Designing a minibinder against a Blastocystis mRNA capping enzyme adenylation domain-containing protein

The target is an mRNA capping enzyme adenylation domain-containing protein from Blastocystis.

Target sequence: MCSWLPRGERVFFFIENGNGVLIKTENGVNSMRCILPQTFLDAKNHPHNHTLCDGIIVHEKKLNPPILRLLLLDVLYINGMSLKTLPFVQRIHALKKEVLNKIHERKELEKEKTQQAEVKSIGYRECWPIDQLKKIKQSLLPSLTHDNDGISVFDAKAPYVYGDTESRYWKYVGDLD

Starting binder: MSPYMREYLDIARQYKNGEISAEETVARLNRLQKRAFEAYKDNEITTSQHAFAYSRIRKLLEKAEKEAAQ

The two are predicted to dock like this:
Amino acid sequence: MCSWLPRGERVFFFIENGNGVLIKTENGVNSMRCILPQTFLDAKNHPHNHTLCDGIIVHEKKLNPPILRLLLLDVLYINGMSLKTLPFVQRIHALKKEVLNKIHERKELEKEKTQQAEVKSIGYRECWPIDQLKKIKQSLLPSLTHDNDGISVFDAKAPYVYGDTESRYWKYVGDLD
Amino acid sequence: MSPYMREYLDIARQYKNGEISAEETVARLNRLQKRAFEAYKDNEITTSQHAFAYSRIRKLLEKAEKEAAQ
């Protein structure tokens, strides 16, 4: 599997009783919490309870002024059920089904309640089979409206591993020294 | 209980009772795991049912793989 490598702040996205919060996971020192502006429902239209996703906060520059956007990367728990042993592609299927598709269905989030939110937008870092790498480099990277560190390549069958999960990816040898 | 969890329990019973070899157990669990994921993609089982079945299948697979390697 391959994708772009967003540049930003790595966080956990935790949902309890439909309410979403962001948790910073830096050496146990800092935690950041902000409530996203919607009730998060699962595929059965029930509020998520004890759902945990891996994500990254990027500065979305398409808008003026720029906003903070959460890009979901992975999922660890859905409603208290651990998904960490599932292969990556199966976790991503679950993330799309239970979290992302429901967010997109409710994309008409009432802007009325969101102006105070620190993170105003939520999306997903899409992933593709390796044979799409040329298109990602030539088309996707130039079109991104947030900063990136090139391309990430990773094992489609890997379980979730806290922290050093990127050890299985191959760094794009672009302009990063 | 999903049909995939019932099949898992039957395979686990046969393996524990010595009715099937570690190698045959590995083969059956791998096939079951593939079928369970197809069922999940087809919305025949829930995310929780699939994740639970996968976790149980994975644990027994690791045990049977170690035994087959001996």
């Amino acid at each position: 599997m391959c994708s772009w490598l967003p540049r930003g702040e790595r966080v956990f996205f935790f949902i309890e009783n439909g309410n979403g919060v962001l948790i910073k996971t830096e050496n146990g020192v800092n935690s950041m919490r902000c409530i996203l502006p919607q009730t998060f429902l699962d595929a059965k239209n029930h509020p998520h309870n004890h759902t945990l996703c891996d994500g990254i906060i990027v500065h979305e520059k398409k808008l003026n002024p720029p906003i903070l956007r959460l890009l979901l990367l992975d999922v660890l728990y859905i409603n208290g059920m651990s998904l960490k042993t599932l292969p990556f592609v199966q976790r991503i299927h679950a993330l799309k089904k239970e979290v992302l598709n429901k967010i997109h269905e409710r994309k008409e989030l009432e802007k009325e309640k969101t102006q105070q939110a620190e993170v105003k937008s939520i999306g997903y870092r899409e992933c593709w089979p390796i044979d799409q790498l040329k298109k990602i480099k030539q088309s996707l990277l130039p079109s991104l409206t947030h900063d990136n560190d090139g391309i990430s390549v990773f094992d489609a069958k890997a379980p979730y591993v806290y922290g050093d999960t990127e050890s299985r990816y191959w760094k794009y040898v672009g302009d990063l020294d | 209980m999903s049909p995939y969890m019932r099949e898992y329990l039957d395979i686990a019973r046969q393996y524990k009772n010595g009715e099937i070899s570690a190698e045959e157990t590995v083969a059956r669990l791998n096939r079951l795991q593939k079928r369970a994921f197809e069922a999940y993609k087809d919305n025949e089982i829930t995310t929780s049912q699939h994740a639970f079945a996968y976790s149980r299948i994975r644990k027994l697979l690791e045990k049977a793989e170690k035994e087959a390697a001996q």

All structures and binding effects described here are computed, not measured.

The first variant, F37W/N43D/H50F on the binder, is a better predicted binder and becomes the working design. In the binder's second helix, F37 rests against target Q90, and the larger tryptophan also reaches target H93. In the following loop, D43 turns a hydrogen bond with target K97 into a salt bridge. In the third helix, F50 gives up the histidine's hydrogen bond to target Q90 and lies against that residue and target L86. Broader nonpolar contact and charge pairing could both help, but the swaps arrive together, so none can claim the gain.

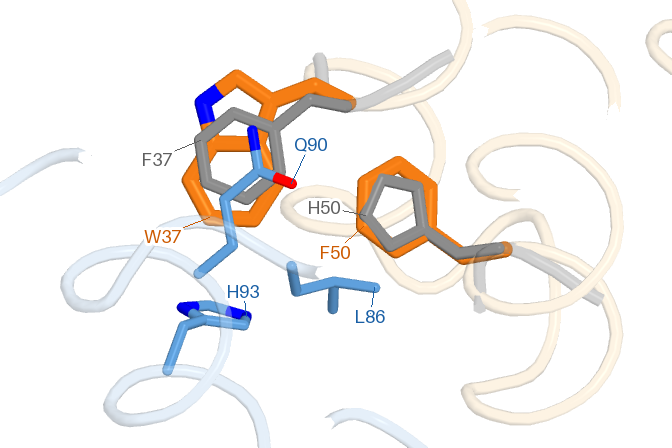
H50F and F37W beside target L86, Q90 and H93, with old side chains in gray, new ones in orange and target residues in blue. Only one of the repeated predictions is pictured each time, with dashes for its possible hydrogen bonds; only those that persist from model to model count as bonds in the text.

With Y8R/W37Y, the modelled interface deteriorates. Binder position 8, in the first helix, has no lasting target contact with either side chain. Y37 still meets target Q90 but loses H93, which suggests that a single ring covers this patch less well than tryptophan's fused pair. W37 stays.

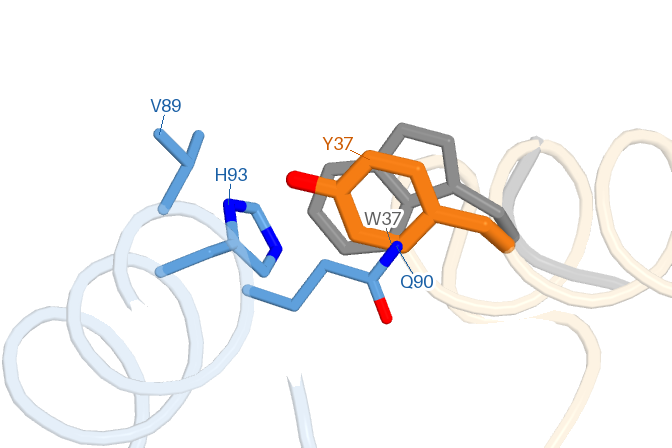
W37Y with target V89, Q90 and H93.

Q33L/Y40R/A51Q is a far poorer predicted binder and is dropped. It cannot be placed reliably on the target, so only the old contacts offer clues. Binder Q33 just grazes target Q90, whereas Y40, also in the second helix, lies along target H93, A94 and K97. Arginine would replace that ring with a positive charge near a lysine. In the third helix, A51 sits against target M81, where glutamine may be too bulky.

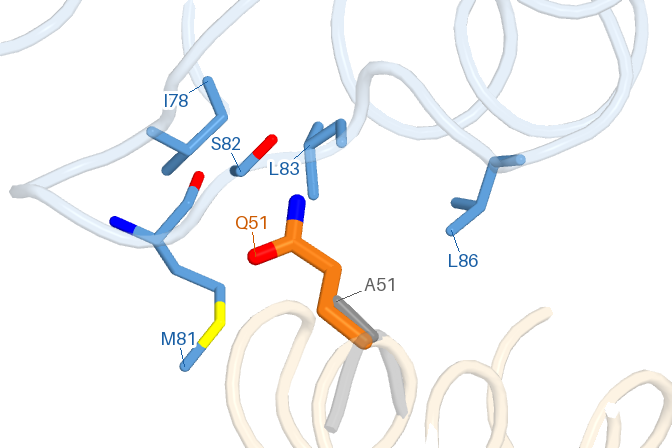
A51Q, with the variant overlaid on the earlier design's pose, near target I78, M81, S82, L83 and L86.

W37L/T46S/Y54Q scores far below the working design, again without a dependable binding pose, and is set aside. Binder loop residue T46 only brushes target K44. The other swaps remove aromatic rings: W37 from target Q90 and H93, and third-helix Y54 from target L86 and P87. Losing both surfaces at once is a plausible cause.

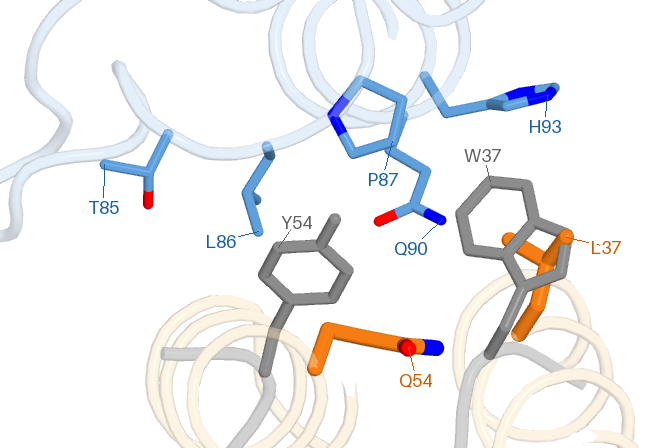
Y54Q and W37L with target T85, L86, P87, Q90 and H93.

Y54H/R58H is predicted to boost binding, and both swaps join the working design. Where Y54 leaned on target L86 and P87, H54 contacts T85 and L86 and hydrogen-bonds to T85, including its backbone. One helical turn along the binder, R58 had no steady partner, while H58 settles against target T85. Histidine offers a compact ring with polar nitrogens, which seems to suit this target loop, though the two contributions cannot be separated.

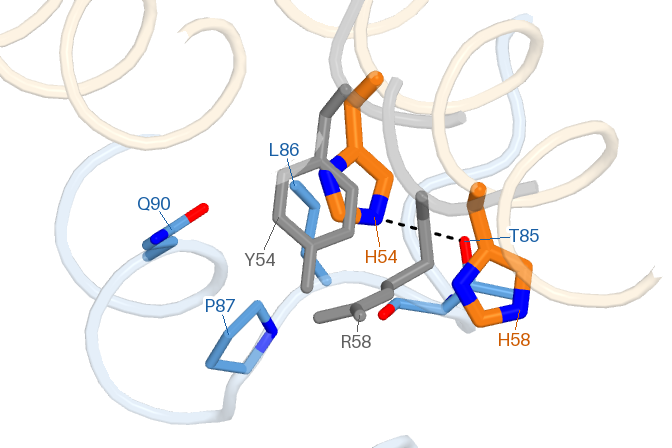
Y54H and R58H with target T85, L86, P87 and Q90.

Y8R/N30K/E38K leaves predicted binding essentially unchanged and is not kept. These first- and second-helix positions make no persistent target contact before or after, so the added positive charge apparently has nothing to engage. Tolerance of Y8R here also points to W37Y as the likelier cause of the earlier Y8R/W37Y decline.

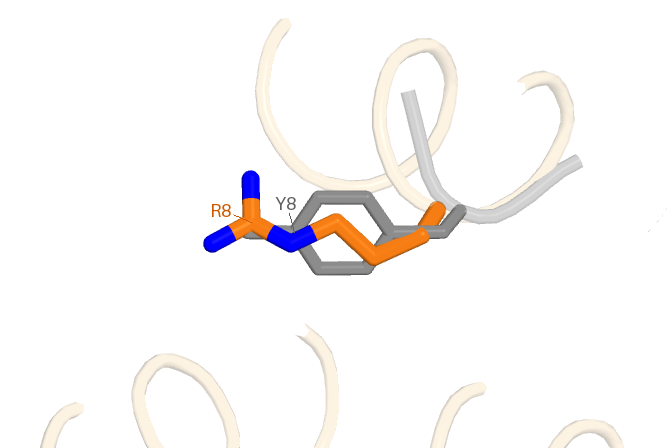
Y8R, with no target residue near enough to draw.

Y40N/F52Y is predicted to diminish binding sharply, so the working design stands. The short asparagine loses target A94 and only skims H93 and K97, all of which the tyrosine covered. Binder position 52, in the third helix, touches target M81 with either ring. The lost coverage at position 40 is the more evident explanation, although the added hydroxyl at 52 may cost something too.

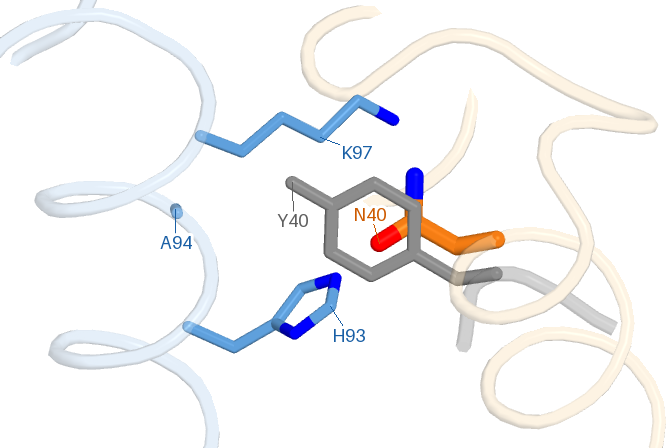
Y40N with target H93, A94 and K97.

S2T/Y8R/D42K scores about level with the working design, which is retained. Neither the old nor the new side chains hold a contact with the target. Even reversing the charge at binder position 42, right beside the salt-bridging D43, seems to matter little.

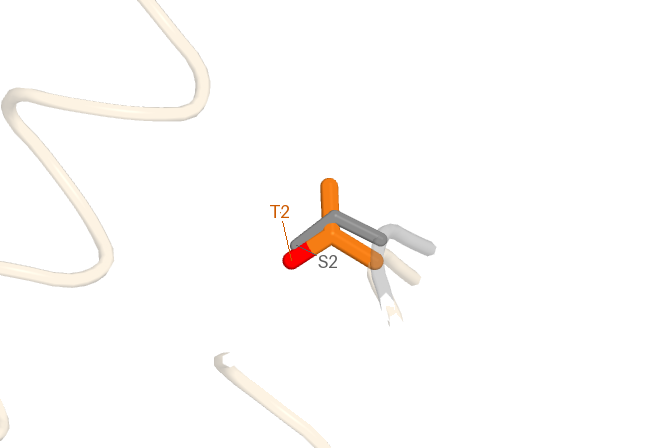
S2T, with no target residue within drawing range.

For Y40E/D43F, the modelled interface deteriorates badly and no trustworthy pose emerges, so neither swap is kept. Glutamate removes the ring lying over target H93, A94 and K97, while phenylalanine removes the charge that paired with K97. Exchanging the places of an aromatic and an acid apparently does not preserve what each was doing.

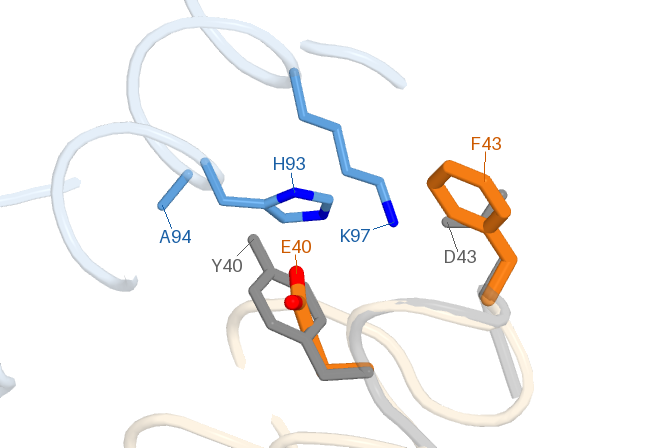
D43F and Y40E, overlaid on the earlier design's pose, with target H93, A94 and K97.

I45P/F50Y/F52Y is a poorer predicted binder and is not adopted. Binder loop position 45 remains at the fringe of target K97, and Y52 still touches target M81. Y50 keeps target L86 and adds contact with Q90, including a hydrogen bond, but binder Y40 loses target A94. Proline may reshape the loop and shift Y40, or the new hydroxyls may be costly to bury. In any case, the added hydrogen bond is not enough to put this variant ahead.

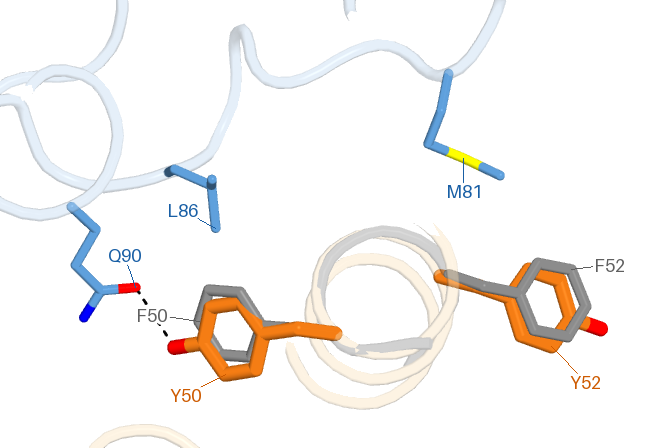
F50Y and F52Y with target M81, L86 and Q90.

W37E/F50L falls far below the working design and is discarded. E37 touches target P87 and Q90 but no longer H93. L50 maintains contact with target L86, yet binder H54 loses its hydrogen bond to the backbone of target T85. The two large rings may therefore help seat the binder as well as supply their own contacts.

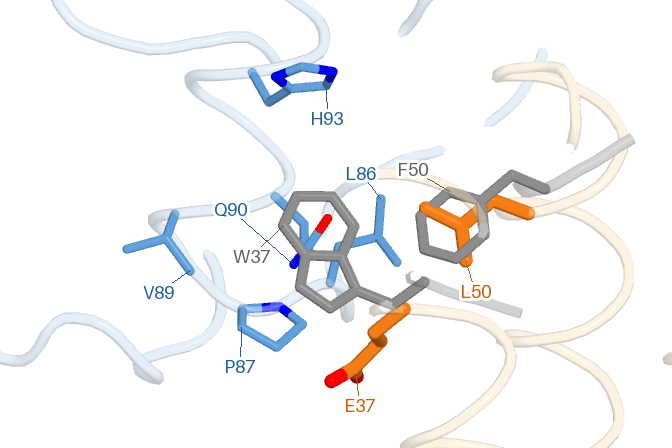
W37E and F50L with target L86, P87, V89, Q90 and H93.

W37D/Y40R/S48T yields a much poorer predicted binder, with no reliable placement, and the working design carries on. Third-helix S48 has only a glancing contact with target M81. The likelier damage comes from replacing both rings that flank target H93 with charged side chains, which offer less flat surface and are harder to shield from water.

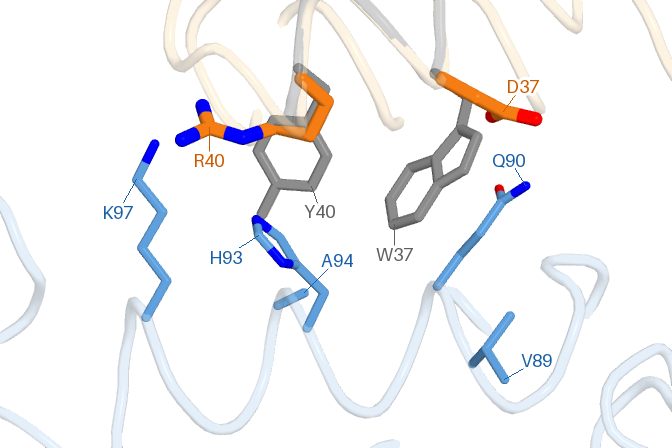
Y40R and W37D, overlaid on the earlier design's pose, with target V89, Q90, H93, A94 and K97.

W37H/K41Q/H58Y is predicted to weaken binding greatly and is left behind. H37 trades target H93 for P87 and makes a backbone hydrogen bond with Q90. Binder K41 only grazed target H93, whereas Q41 contacts both H93 and Q90 and hydrogen-bonds to the latter. Y58 stays against target T85. Elsewhere, though, binder Y40 loses target K97 and binder T47 loses target I78. The new polar contacts seem to come with a shift that loosens the rest of the interface.

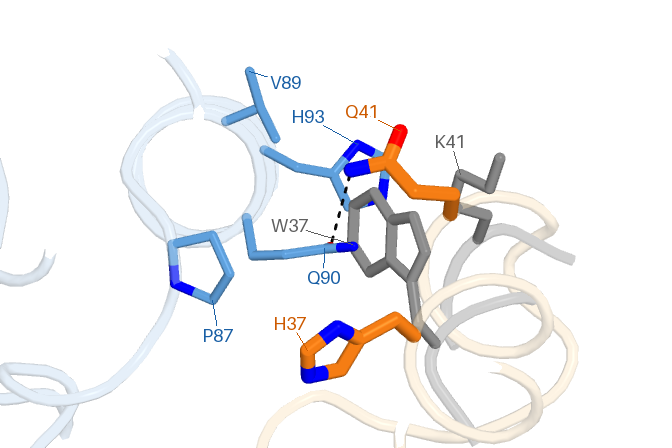
W37H and K41Q with target P87, V89, Q90 and H93.

With Y40E/T46I, the modelled interface deteriorates severely, leaving no credible pose, and the swaps are not retained. Binder T46 is peripheral, with only a slight contact to target K44, so suspicion falls on losing Y40. Glutamate could in principle pair with target K97, but that apparently cannot replace the ring, even with D43 still present.

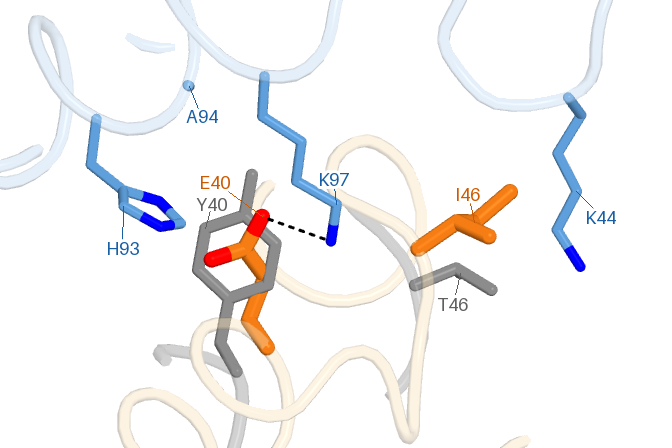
Y40E and T46I with target K44, H93, A94 and K97.

W37Y/S48D/A51S scores far below the working design and is dropped, its position on the target uncertain. Tyrosine at 37 fell short of target H93 earlier. The other swaps put a charge and a hydroxyl where binder S48 and A51 face target M81, a nonpolar side chain unlikely to welcome either. That may explain why the decline is steeper than with Y8R/W37Y.

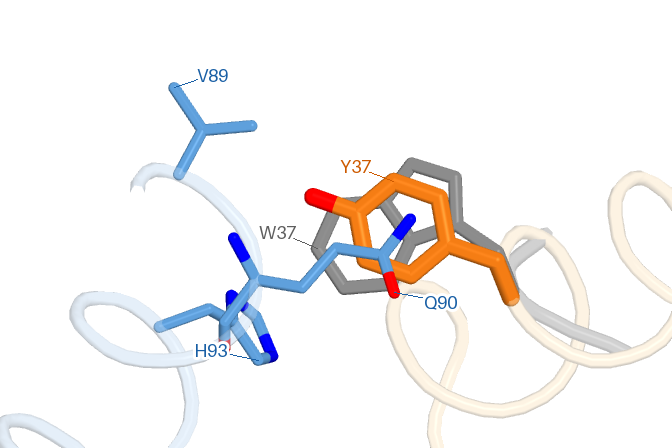
W37Y, overlaid on the earlier design's pose, with target V89, Q90 and H93.

The best design overall carries F37W/N43D/H50F/Y54H/R58H. It is a far better predicted binder than the start, and its interface is modelled with confidence.

Final binder: MSPYMREYLDIARQYKNGEISAEETVARLNRLQKRAWEAYKDDEITTSQFAFAHSRIHKLLEKAEKEAAQ

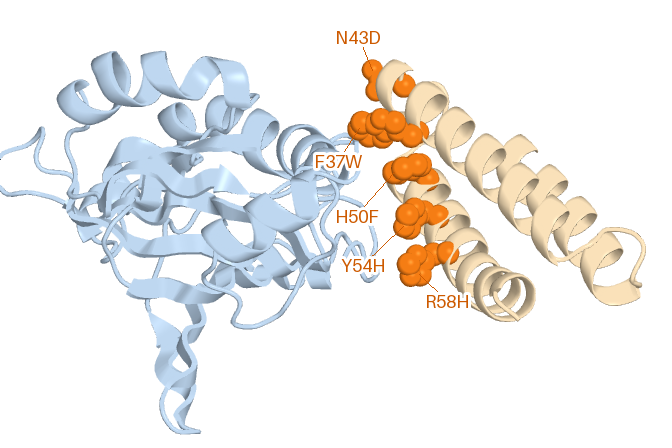
The whole final complex, with the target in pale blue, the binder in pale orange and side chains that differ from the start as orange spheres.

Along the target's helix, the predictions favor large aromatics on the binder: W37 over target Q90 and H93, and Y40 over H93, A94 and K97. Every variant replacing either ring in the working design fares worse, though always alongside other swaps. They also favor an acid at binder position 43 to pair with target K97. Binder T47, never varied, touches target I78 and hydrogen-bonds to E98.

Against the target's loop, the predictions favor nonpolar side chains, with binder F50 at target L86 and the small A51 and aromatic F52 at M81, followed by histidines at 54 and 58 around target T85. Binder positions 2, 8, 30, 38 and 42 appear tolerant of the swaps tried. They argue against shrinking or charging the rings at 37 and 40, adding polarity near target M81, and gaining hydrogen bonds at the expense of existing packing.